# Mutating a minibinder against a Kurthia cobinamide kinase family protein

The target is a cobinamide kinase / cobinamide phosphate guanyltransferase family protein from Kurthia, possibly a single domain of it.

Target sequence: MHIIIGGAYNGKRKYVTEQLKTQAVEWCNDLQHSNIENEYAEILVITDLEKQIEPFLNEPEKEVAETFFNKIVKNGFKYKSIYVIIEDIGRGIVPIVSEKRKLRDVLGRLYQLLFAESQTITRIWYGIPQKIK

Starting binder sequence: SRFARRLRRLSDEELLNYIEHRVVVPPEEDIDIMTPVQLKASIKSARVALEVAEDRLPGASPADAARFRELIRRLTRRIRELEEARQ

Predicted starting complex, target first:
Amino acid sequence: MHIIIGGAYNGKRKYVTEQLKTQAVEWCNDLQHSNIENEYAEILVITDLEKQIEPFLNEPEKEVAETFFNKIVKNGFKYKSIYVIIEDIGRGIVPIVSEKRKLRDVLGRLYQLLFAESQTITRIWYGIPQKIK
Amino acid sequence: SRFARRLRRLSDEELLNYIEHRVVVPPEEDIDIMTPVQLKASIKSARVALEVAEDRLPGASPADAARFRELIRRLTRRIRELEEARQ
């Protein structure tokens, strides 16, 4: 599992596309509706985890994070490798709206699980990759 | 293909959701940076999805038929764009 992290519009998708330039890739922005093996793709790239999690914020945060982690891992077994593109979750300012705070808490839990499972973590900052793991 | 067989085993609702959320990703503006290998794989996947959707359309309920027609239009456009980028 390879994690690509950075802020919006920092070139994460472009970086992944270049890193995987010789391999067949399938993109996934919705883990809830798809569990079909596609032999035409070698690599699965998972995106938009924030949007995918938003509908489940009325559920226990730990359970939501674990459910999504398990979906990512199970989908990854169908491919040679998986890439997970994640947003930098905000720094410094705690959201006033409780749903935004719940989202940050679920993502924080999910990111800890992803980081522990990952082989590599790369942060993209203004298009510049920085290998953390 | 095994992918075609797996898609044909889905219900209409499952198939419509799969095509909408897995086949027409990434956004169109990312096609310009795709490599020949990536374009070829995406075209193969999209062509299989299109064939299965076209086979399902005649027997679909009125509501599902409208969704199938919309996704068939999006798939056809997507394949054309991917093929043009591959040239």
């Amino acid at each position: 599992m390879h994690i690509i992290i950075g802020g919006a519009y920092n070139g994460k998708r472009k970086y992944v596309t270049e890193q995987l330039k010789t391999q067949a890739v399938e993109w996934c922005n919705d883990l809830q509706h798809s569990n079909i093996e596609n032999e035409y793709a070698e690599i699965l790239v998972i995106t938009d985890l924030e949007k995918q999690i938003e509908p489940f914020l009325n559920e226990p945060e730990k359970e939501v994070a674990e459910t999504f982690f398990n979906k990512i891992v199970k989908n990854g077994f169908k491919y040679k490798s998986i890439y997970v593109i994640i947003e930098d979750i905000g720094r410094g300012i705690v959201p006033i709206v409780s749903e935004k705070r719940k989202l940050r808490d679920v993502l924080g839990r999910l990111y800890q699980l992803l980081f522990a499972e990952s082989q590599t973590i790369t942060r993209i900052w203004y298009g510049i990759p920085q290998k953390i793991k | 293909s095994r992918f075609a067989r797996r898609l044909r085993r889905l219900s209409d609702e499952e198939l419509l959701n799969y095509i909408e959320h897995r086949v027409v990703v990434p956004p169109e503006e990312d096609i310009d940076i795709m490599t020949p290998v990536q374009l070829k794989a995406s075209i193969k996947s999209a062509r299989v999805a299109l064939e299965v959707a076209e086979d399902r359309l005649p027997g679909a309920s009125p509501a599902d038929a409208a969704r199938f027609r919309e996704l068939i239009r999006r798939l056809t456009r997507r394949i054309r764009e991917l093929e043009e980028a591959r040239q």

Every structure and every verdict on binding here comes from computation, not from experiment.

## Arg2Glu, Arg6Lys and Asn17Asp

With Arg2Glu, Arg6Lys and Asn17Asp, predicted affinity falls relative to the starting design, which remains the template, the best design so far. In the binder's first helix, Arg6 forms salt bridges with target Glu37 and Glu39, whereas Lys6 reaches only Glu37. Glu2 keeps a backbone hydrogen bond to target Glu39 but loses the arginine's packing. Added negative charge plausibly suits this acidic loop poorly, though no mutation is isolated.

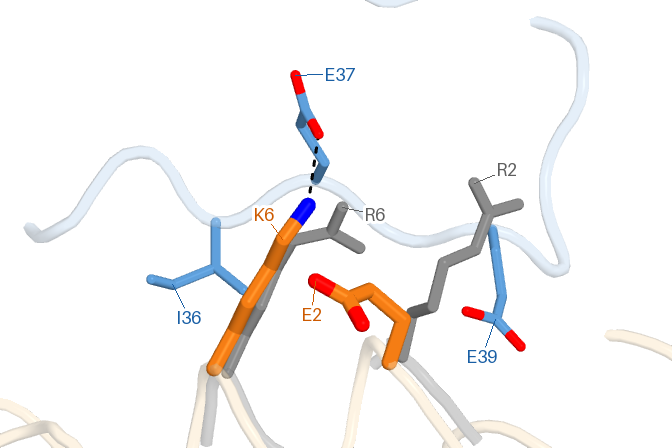
Arg6Lys and Arg2Glu beside target Ile36, Glu37 and Glu39, with old side chains gray, new ones orange and target residues blue. The close-ups each come from a single predicted structure, whose polar contacts are dashed; some don't hold up in repeat predictions, and the text doesn't count them.

## Phe3Arg, Tyr18His and Arg22Lys

The combination of Phe3Arg, Tyr18His and Arg22Lys is computed to be strongly unfavorable. In the template, Phe3 and Tyr18 lie against target Ile36, while Tyr18 and Arg22 make polar contacts with target Glu26. The candidate cannot be placed reliably, so disruption of this cluster is only an inference.

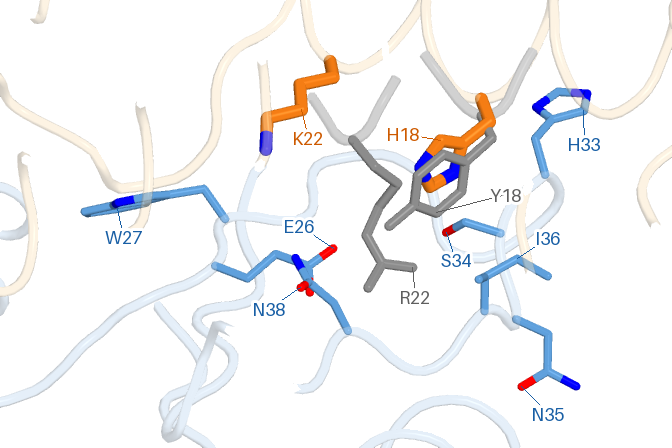
Arg22Lys and Tyr18His laid onto the template's pose, near target Glu26, Ser34 and Ile36.

## Asp30Ser, Ile33Ala and Ser42Asp

For Asp30Ser, Ile33Ala and Ser42Asp, the predicted effect is negative. Ile33, in the binder's third helix, rests on target Lys14 and Thr17, and alanine keeps no lasting contact. Binder positions 30 and 42 only graze the target to begin with, making the lost isoleucine a reasonable but unproven suspect.

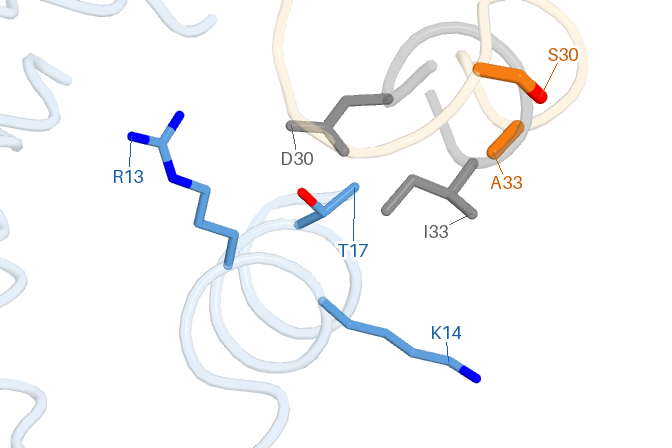
Ile33Ala and Asp30Ser with target Arg13, Lys14 and Thr17.

## Ala41Leu

Ala41Leu makes predicted affinity fall sharply. From the fourth helix, the alanine meets only target Ala24; leucine also reaches target Val25, Tyr40 and Ala41. Meanwhile binder Gln38 loses its hydrogen bond to the backbone of target Leu20, and binder Val48 leaves Tyr40. The extra bulk probably wedges the helix out of its seat.

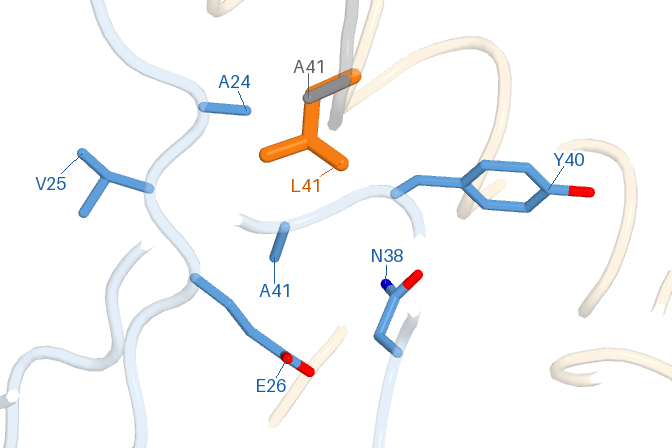
Binder Ala41Leu among target Ala24, Val25, Tyr40 and Ala41.

## Arg6Lys, Val37Ala and Ser45Ala

Together, Arg6Lys, Val37Ala and Ser45Ala have a strongly negative predicted effect. Along the fourth helix, Ala37 gives up most of the valine's packing across target Thr22, Gln23 and Ala24, and Ala45 lacks the hydroxyl that bonds to target Asn38. Lys6 again misses target Glu39. Any of these losses could contribute.

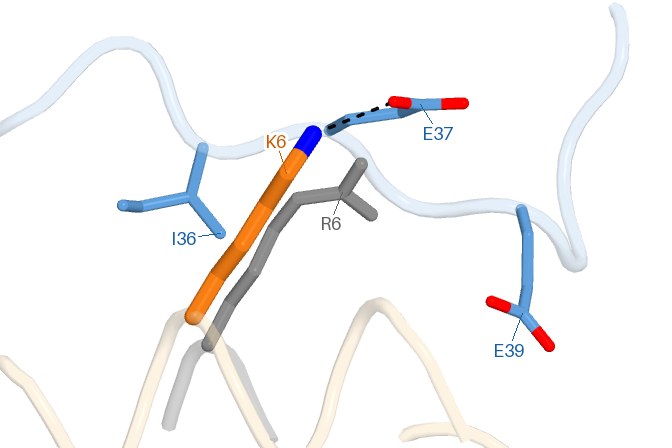
Arg6Lys facing target Ile36, Glu37 and Glu39.

## Arg6Lys, Asn17His and Val25Pro

With Arg6Lys, Asn17His and Val25Pro, predicted affinity rises, and this candidate becomes the template. In the second helix, Asn17 touches only target His33, while the histidine ring spreads over target Asp30, Gln32 and His33. Pro25 gives up the valine's contact with target Trp27 but may stiffen the binder's loop, and Lys6 retains the bridge to target Glu37. The broader footprint of His17 is an attractive explanation, although this comparison cannot divide the credit.

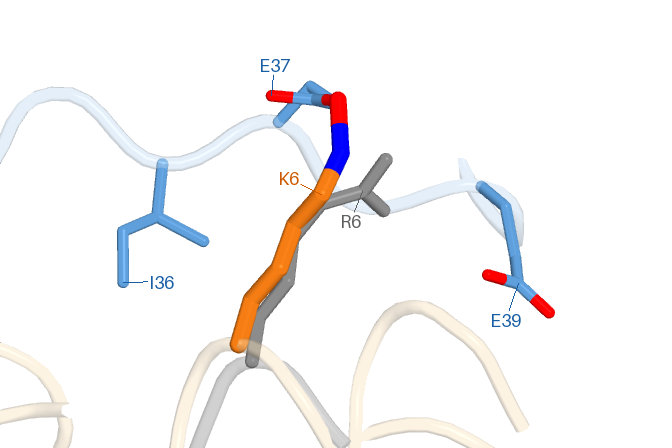
Arg6Lys alongside target Ile36, Glu37 and Glu39.

## Pro26Asn

Pro26Asn leaves predicted affinity essentially unchanged and is not kept. This loop proline only brushes target Asn29, and asparagine brushes target Arg13 instead, so little seems to be at stake in the exchange.

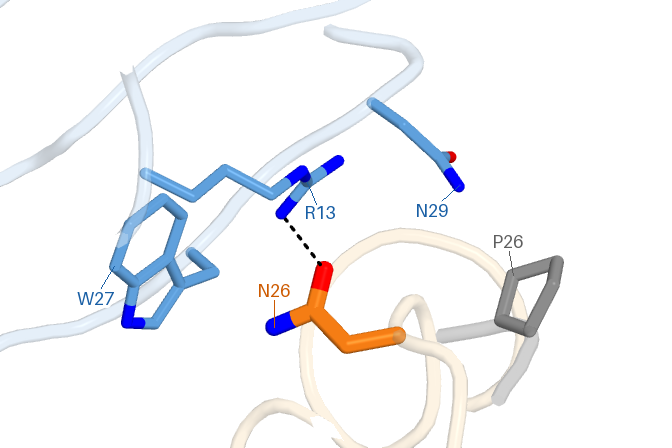
Pro26Asn near target Arg13, Trp27 and Asn29.

## Lys6Arg, His17Asp and Val24Thr

The candidate carrying Lys6Arg, His17Asp and Val24Thr is computed to be highly unfavorable. Arg6 recovers the salt bridge to target Glu39, and position 24 still makes no lasting contact. Asp17, however, loses target Asp30 and Gln32, and the backbone hydrogen bond between binder His21 and target Asn29 disappears, as does the bond from binder Tyr18 to target Glu26. A carboxylate near target Asp30 may unsettle the second helix.

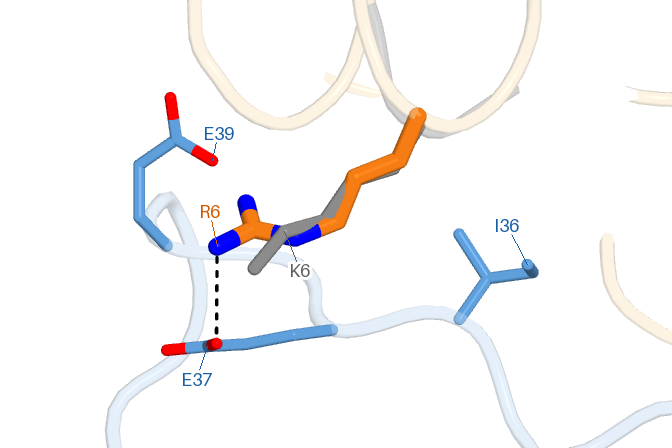
Lys6Arg with target Ile36, Glu37 and Glu39.

## His17Ser

On its own, His17Ser causes a large fall in predicted affinity. Serine hydrogen-bonds to target His33 but no longer covers target Asp30 or Gln32, and binder His21 loses its hydrogen bonds to target Asn29. This isolates His17 as important in the template, probably both for its own packing and for positioning His21 a turn away.

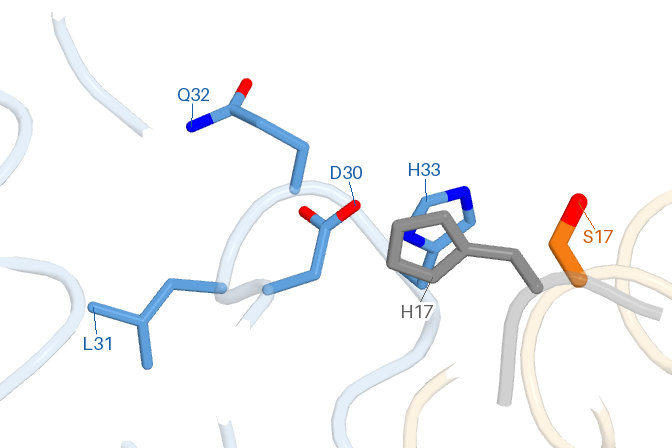
His17Ser against target Asp30, Leu31, Gln32 and His33.

## Arg2Lys, Phe3Tyr and Glu14Arg

Arg2Lys, Phe3Tyr and Glu14Arg give a markedly negative predicted effect. Lys2 loses packing against target Glu39, but Tyr3 keeps all the phenylalanine's partners, and position 14 touches target His33 before and after its charge reversal. The contacts do not explain so large a drop.

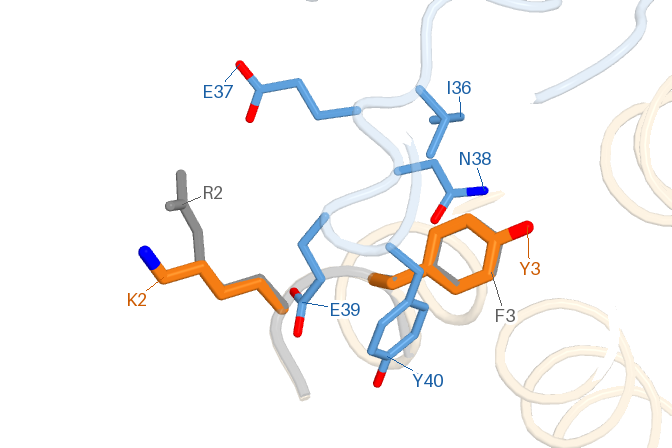
Phe3Tyr and Arg2Lys along target Ile36 to Tyr40.

## His21Thr

After His21Thr, predicted affinity falls steeply. Threonine still leans on target Asp30, but the histidine's hydrogen bonds to target Asn29 are gone, including the one between backbones. A β-branched residue may shift the local main chain, which would explain how a side-chain swap costs a backbone bond.

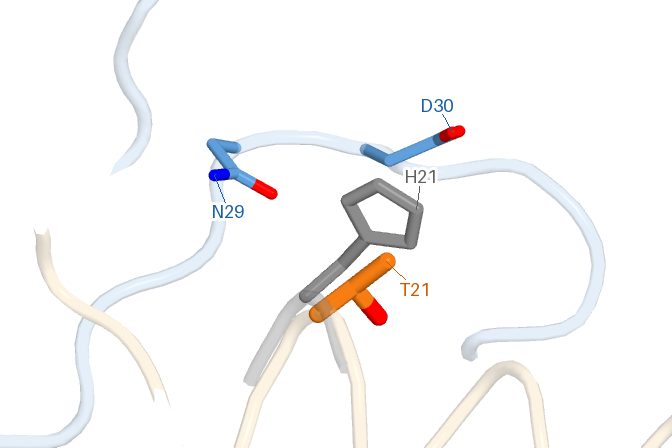
His21Thr beside target Asn29 and Asp30.

## Leu16Glu

Leu16Glu is computed to be favorable and is carried into the template. Neither side chain at this second-helix position makes lasting contact with the target, so the contacts offer no explanation. An indirect effect on the binder's fold or charge is possible.

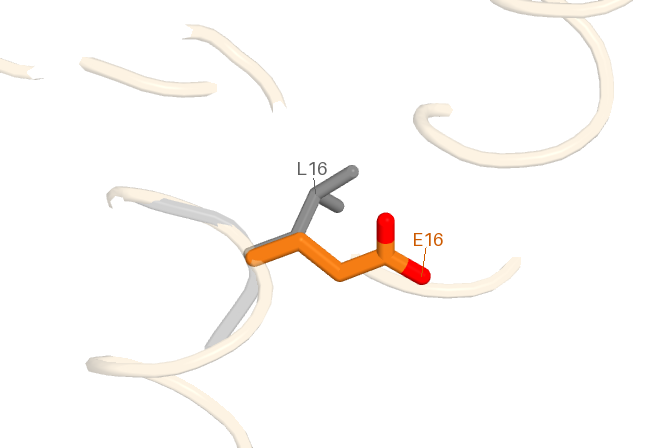
Leu16Glu, with no target residue close enough to draw.

## His17Gln, Pro25Tyr and Pro26Val

When His17Gln, Pro25Tyr and Pro26Val come together, the predicted effect is negative. Tyr25 gains hydrogen bonds to target Arg13, Thr47 and Asp48 and lies along target Trp27 to Asn29, while Val26 keeps the contact with Trp27. Gln17, like serine, holds target His33 but lets go of Asp30 and Gln32. That loss may outweigh whatever the tyrosine offers.

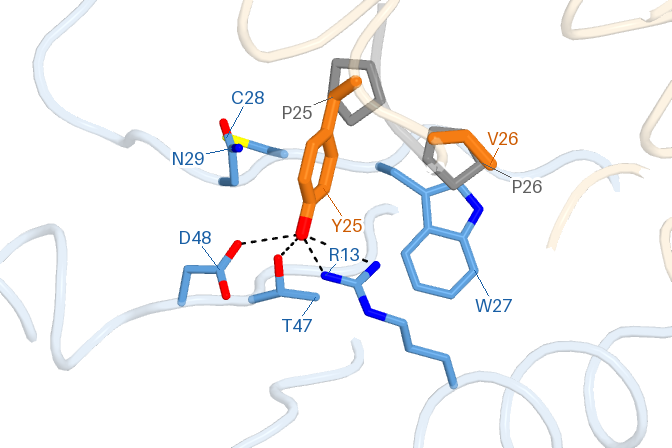
Pro25Tyr and Pro26Val among target Arg13, Trp27, Asn29, Thr47 and Asp48.

## Phe3Trp

Phe3Trp is computed to be roughly neutral, so the template keeps phenylalanine. The indole stays on target Asn38 and Tyr40, preserves the backbone hydrogen bond to target Glu39, and trades packing on Ile36 for packing on Glu39. The site apparently accepts a larger aromatic ring without rewarding it.

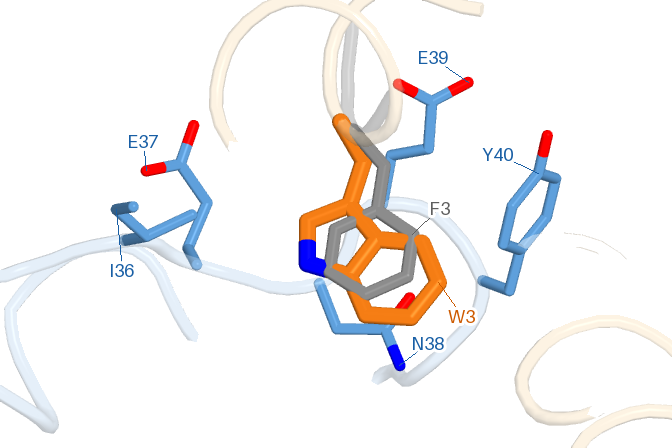
Phe3Trp beside target Ile36, Asn38, Glu39 and Tyr40.

## Phe3Glu

With Phe3Glu, predicted affinity falls a long way. No dependable binding pose emerges, so there are no new contacts to read. Glutamate removes the ring that rests on target Ile36 and Tyr40 and would bring negative charge near target Glu37 and Glu39; either could be costly.

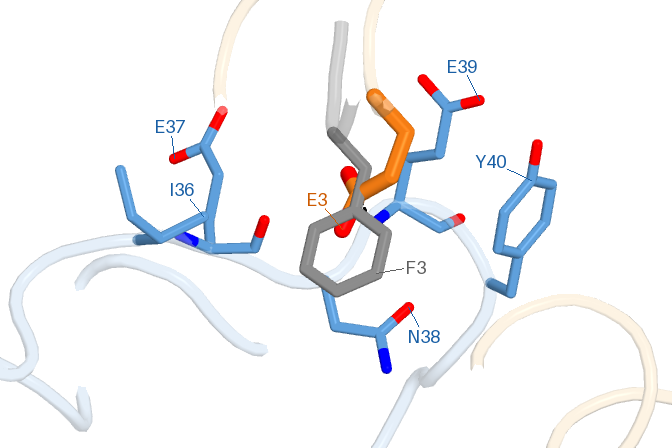
Phe3Glu with target residues Ile36 to Tyr40.

## Lys6Tyr, Arg22Met and Pro26Val

The set Lys6Tyr, Arg22Met and Pro26Val is computed to be very unfavorable. Both Tyr6 and Met22 find packing partners, but Tyr6 forfeits the salt bridge to target Glu37, and Met22 loses the one to target Glu26 along with hydrogen bonds to target Asn75 and Tyr79. Val26 still meets target Trp27. Packing seems a poor substitute for these charge pairs, though their separate contributions are unknown.

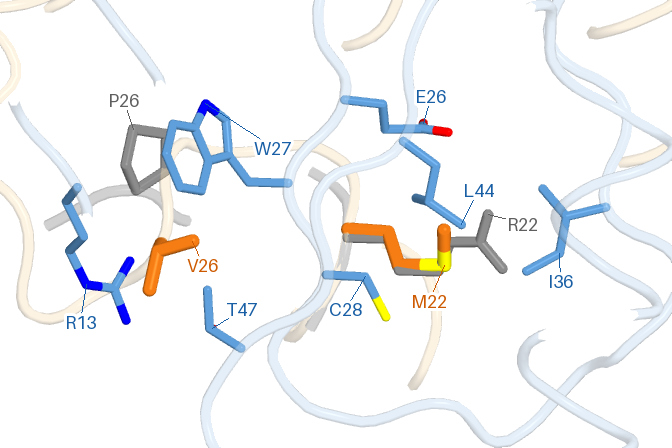
Arg22Met and Pro26Val near target Glu26, Trp27, Cys28 and Ile36.

## Tyr18Glu

Tyr18Glu has a large negative predicted effect. The tyrosine, on the second helix, hydrogen-bonds to target Glu26 and lies against target Ile36. Glutamate still touches Ile36 but bonds to target Ser34 instead. Losing the ring and replacing a hydrogen-bond donor with a like charge near Glu26 are both plausible causes.

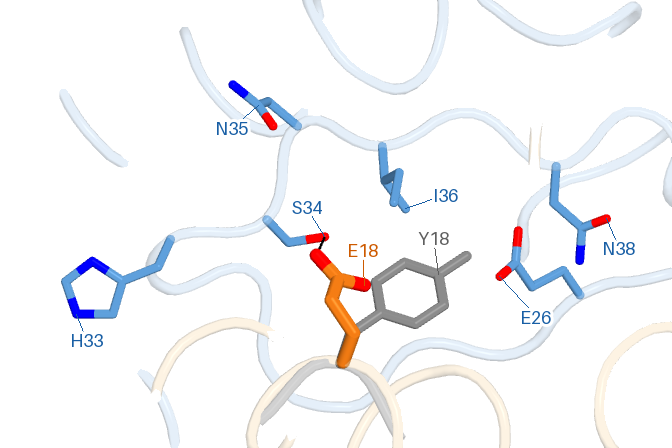
Tyr18Glu among target Glu26, Ser34 and Ile36.

## His17Asp, Val37Glu and Ser45Ala

For His17Asp, Val37Glu and Ser45Ala, predicted affinity falls heavily. The candidate's position on the target is too uncertain to interpret. The mutations alter separate footholds of the template, around target Asp30, Thr22 to Ala24, and Asn38, and weakening them together may leave too little to orient the binder.

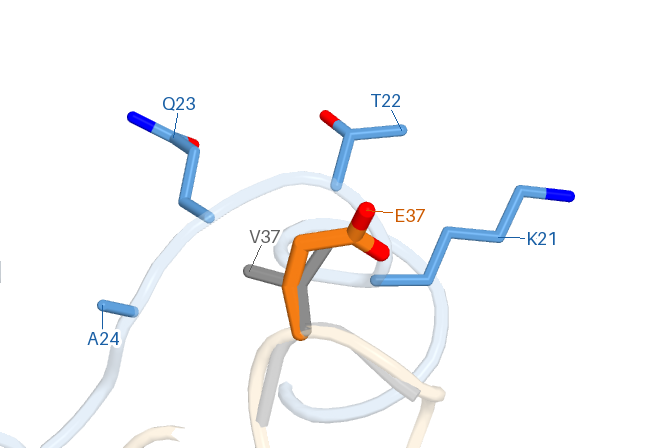
Val37Glu beside target Lys21, Thr22, Gln23 and Ala24.

## The final design: Arg6Lys, Leu16Glu, Asn17His and Val25Pro

The best design combines Arg6Lys, Asn17His and Val25Pro with the later Leu16Glu. Its predicted affinity is far above that of the starting binder, and its interface is modelled with confidence.

Final binder sequence: SRFARKLRRLSDEELEHYIEHRVVPPPEEDIDIMTPVQLKASIKSARVALEVAEDRLPGASPADAARFRELIRRLTRRIRELEEARQ

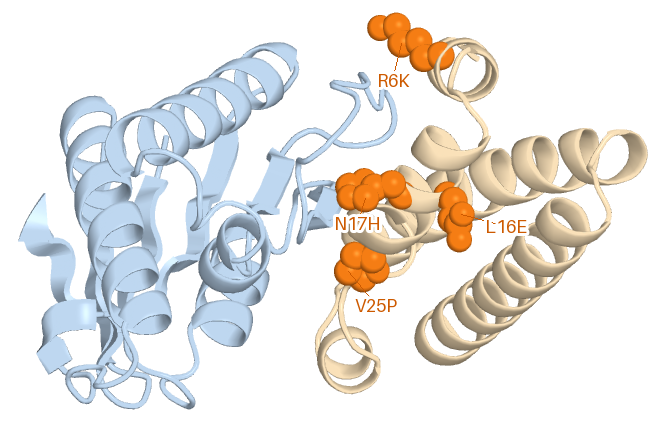
The final complex, with the target pale blue, the binder pale orange and side chains that differ from the start as orange spheres.

## What this target wants from a binder

The predictions favor a second helix that presents His17 to target Asp30, Gln32 and His33, His21 to target Asn29, and Tyr18 to target Glu26 and Ile36. Single mutations support each of these choices. They also favor phenylalanine or tryptophan over glutamate at binder position 3, against target Asn38 and Tyr40, and a small alanine over leucine at binder position 41, against target Ala24.

Evidence from combined mutations is less direct. It points to positive side chains at binder positions 6 and 22, facing target Glu37 and Glu26, to branched hydrophobic residues at binder positions 33 and 37, and to a hydroxyl at binder position 45. Binder position 26 tolerates asparagine, and glutamate is favored over leucine at binder position 16 without any steady contact.

The predictions argue against acids that face the target's acidic residues, against shrinking the rings at binder positions 17, 18 and 21, and against crowding the fourth helix. Extra contacts alone do not raise predicted affinity when established packing and hydrogen bonds are lost along the way.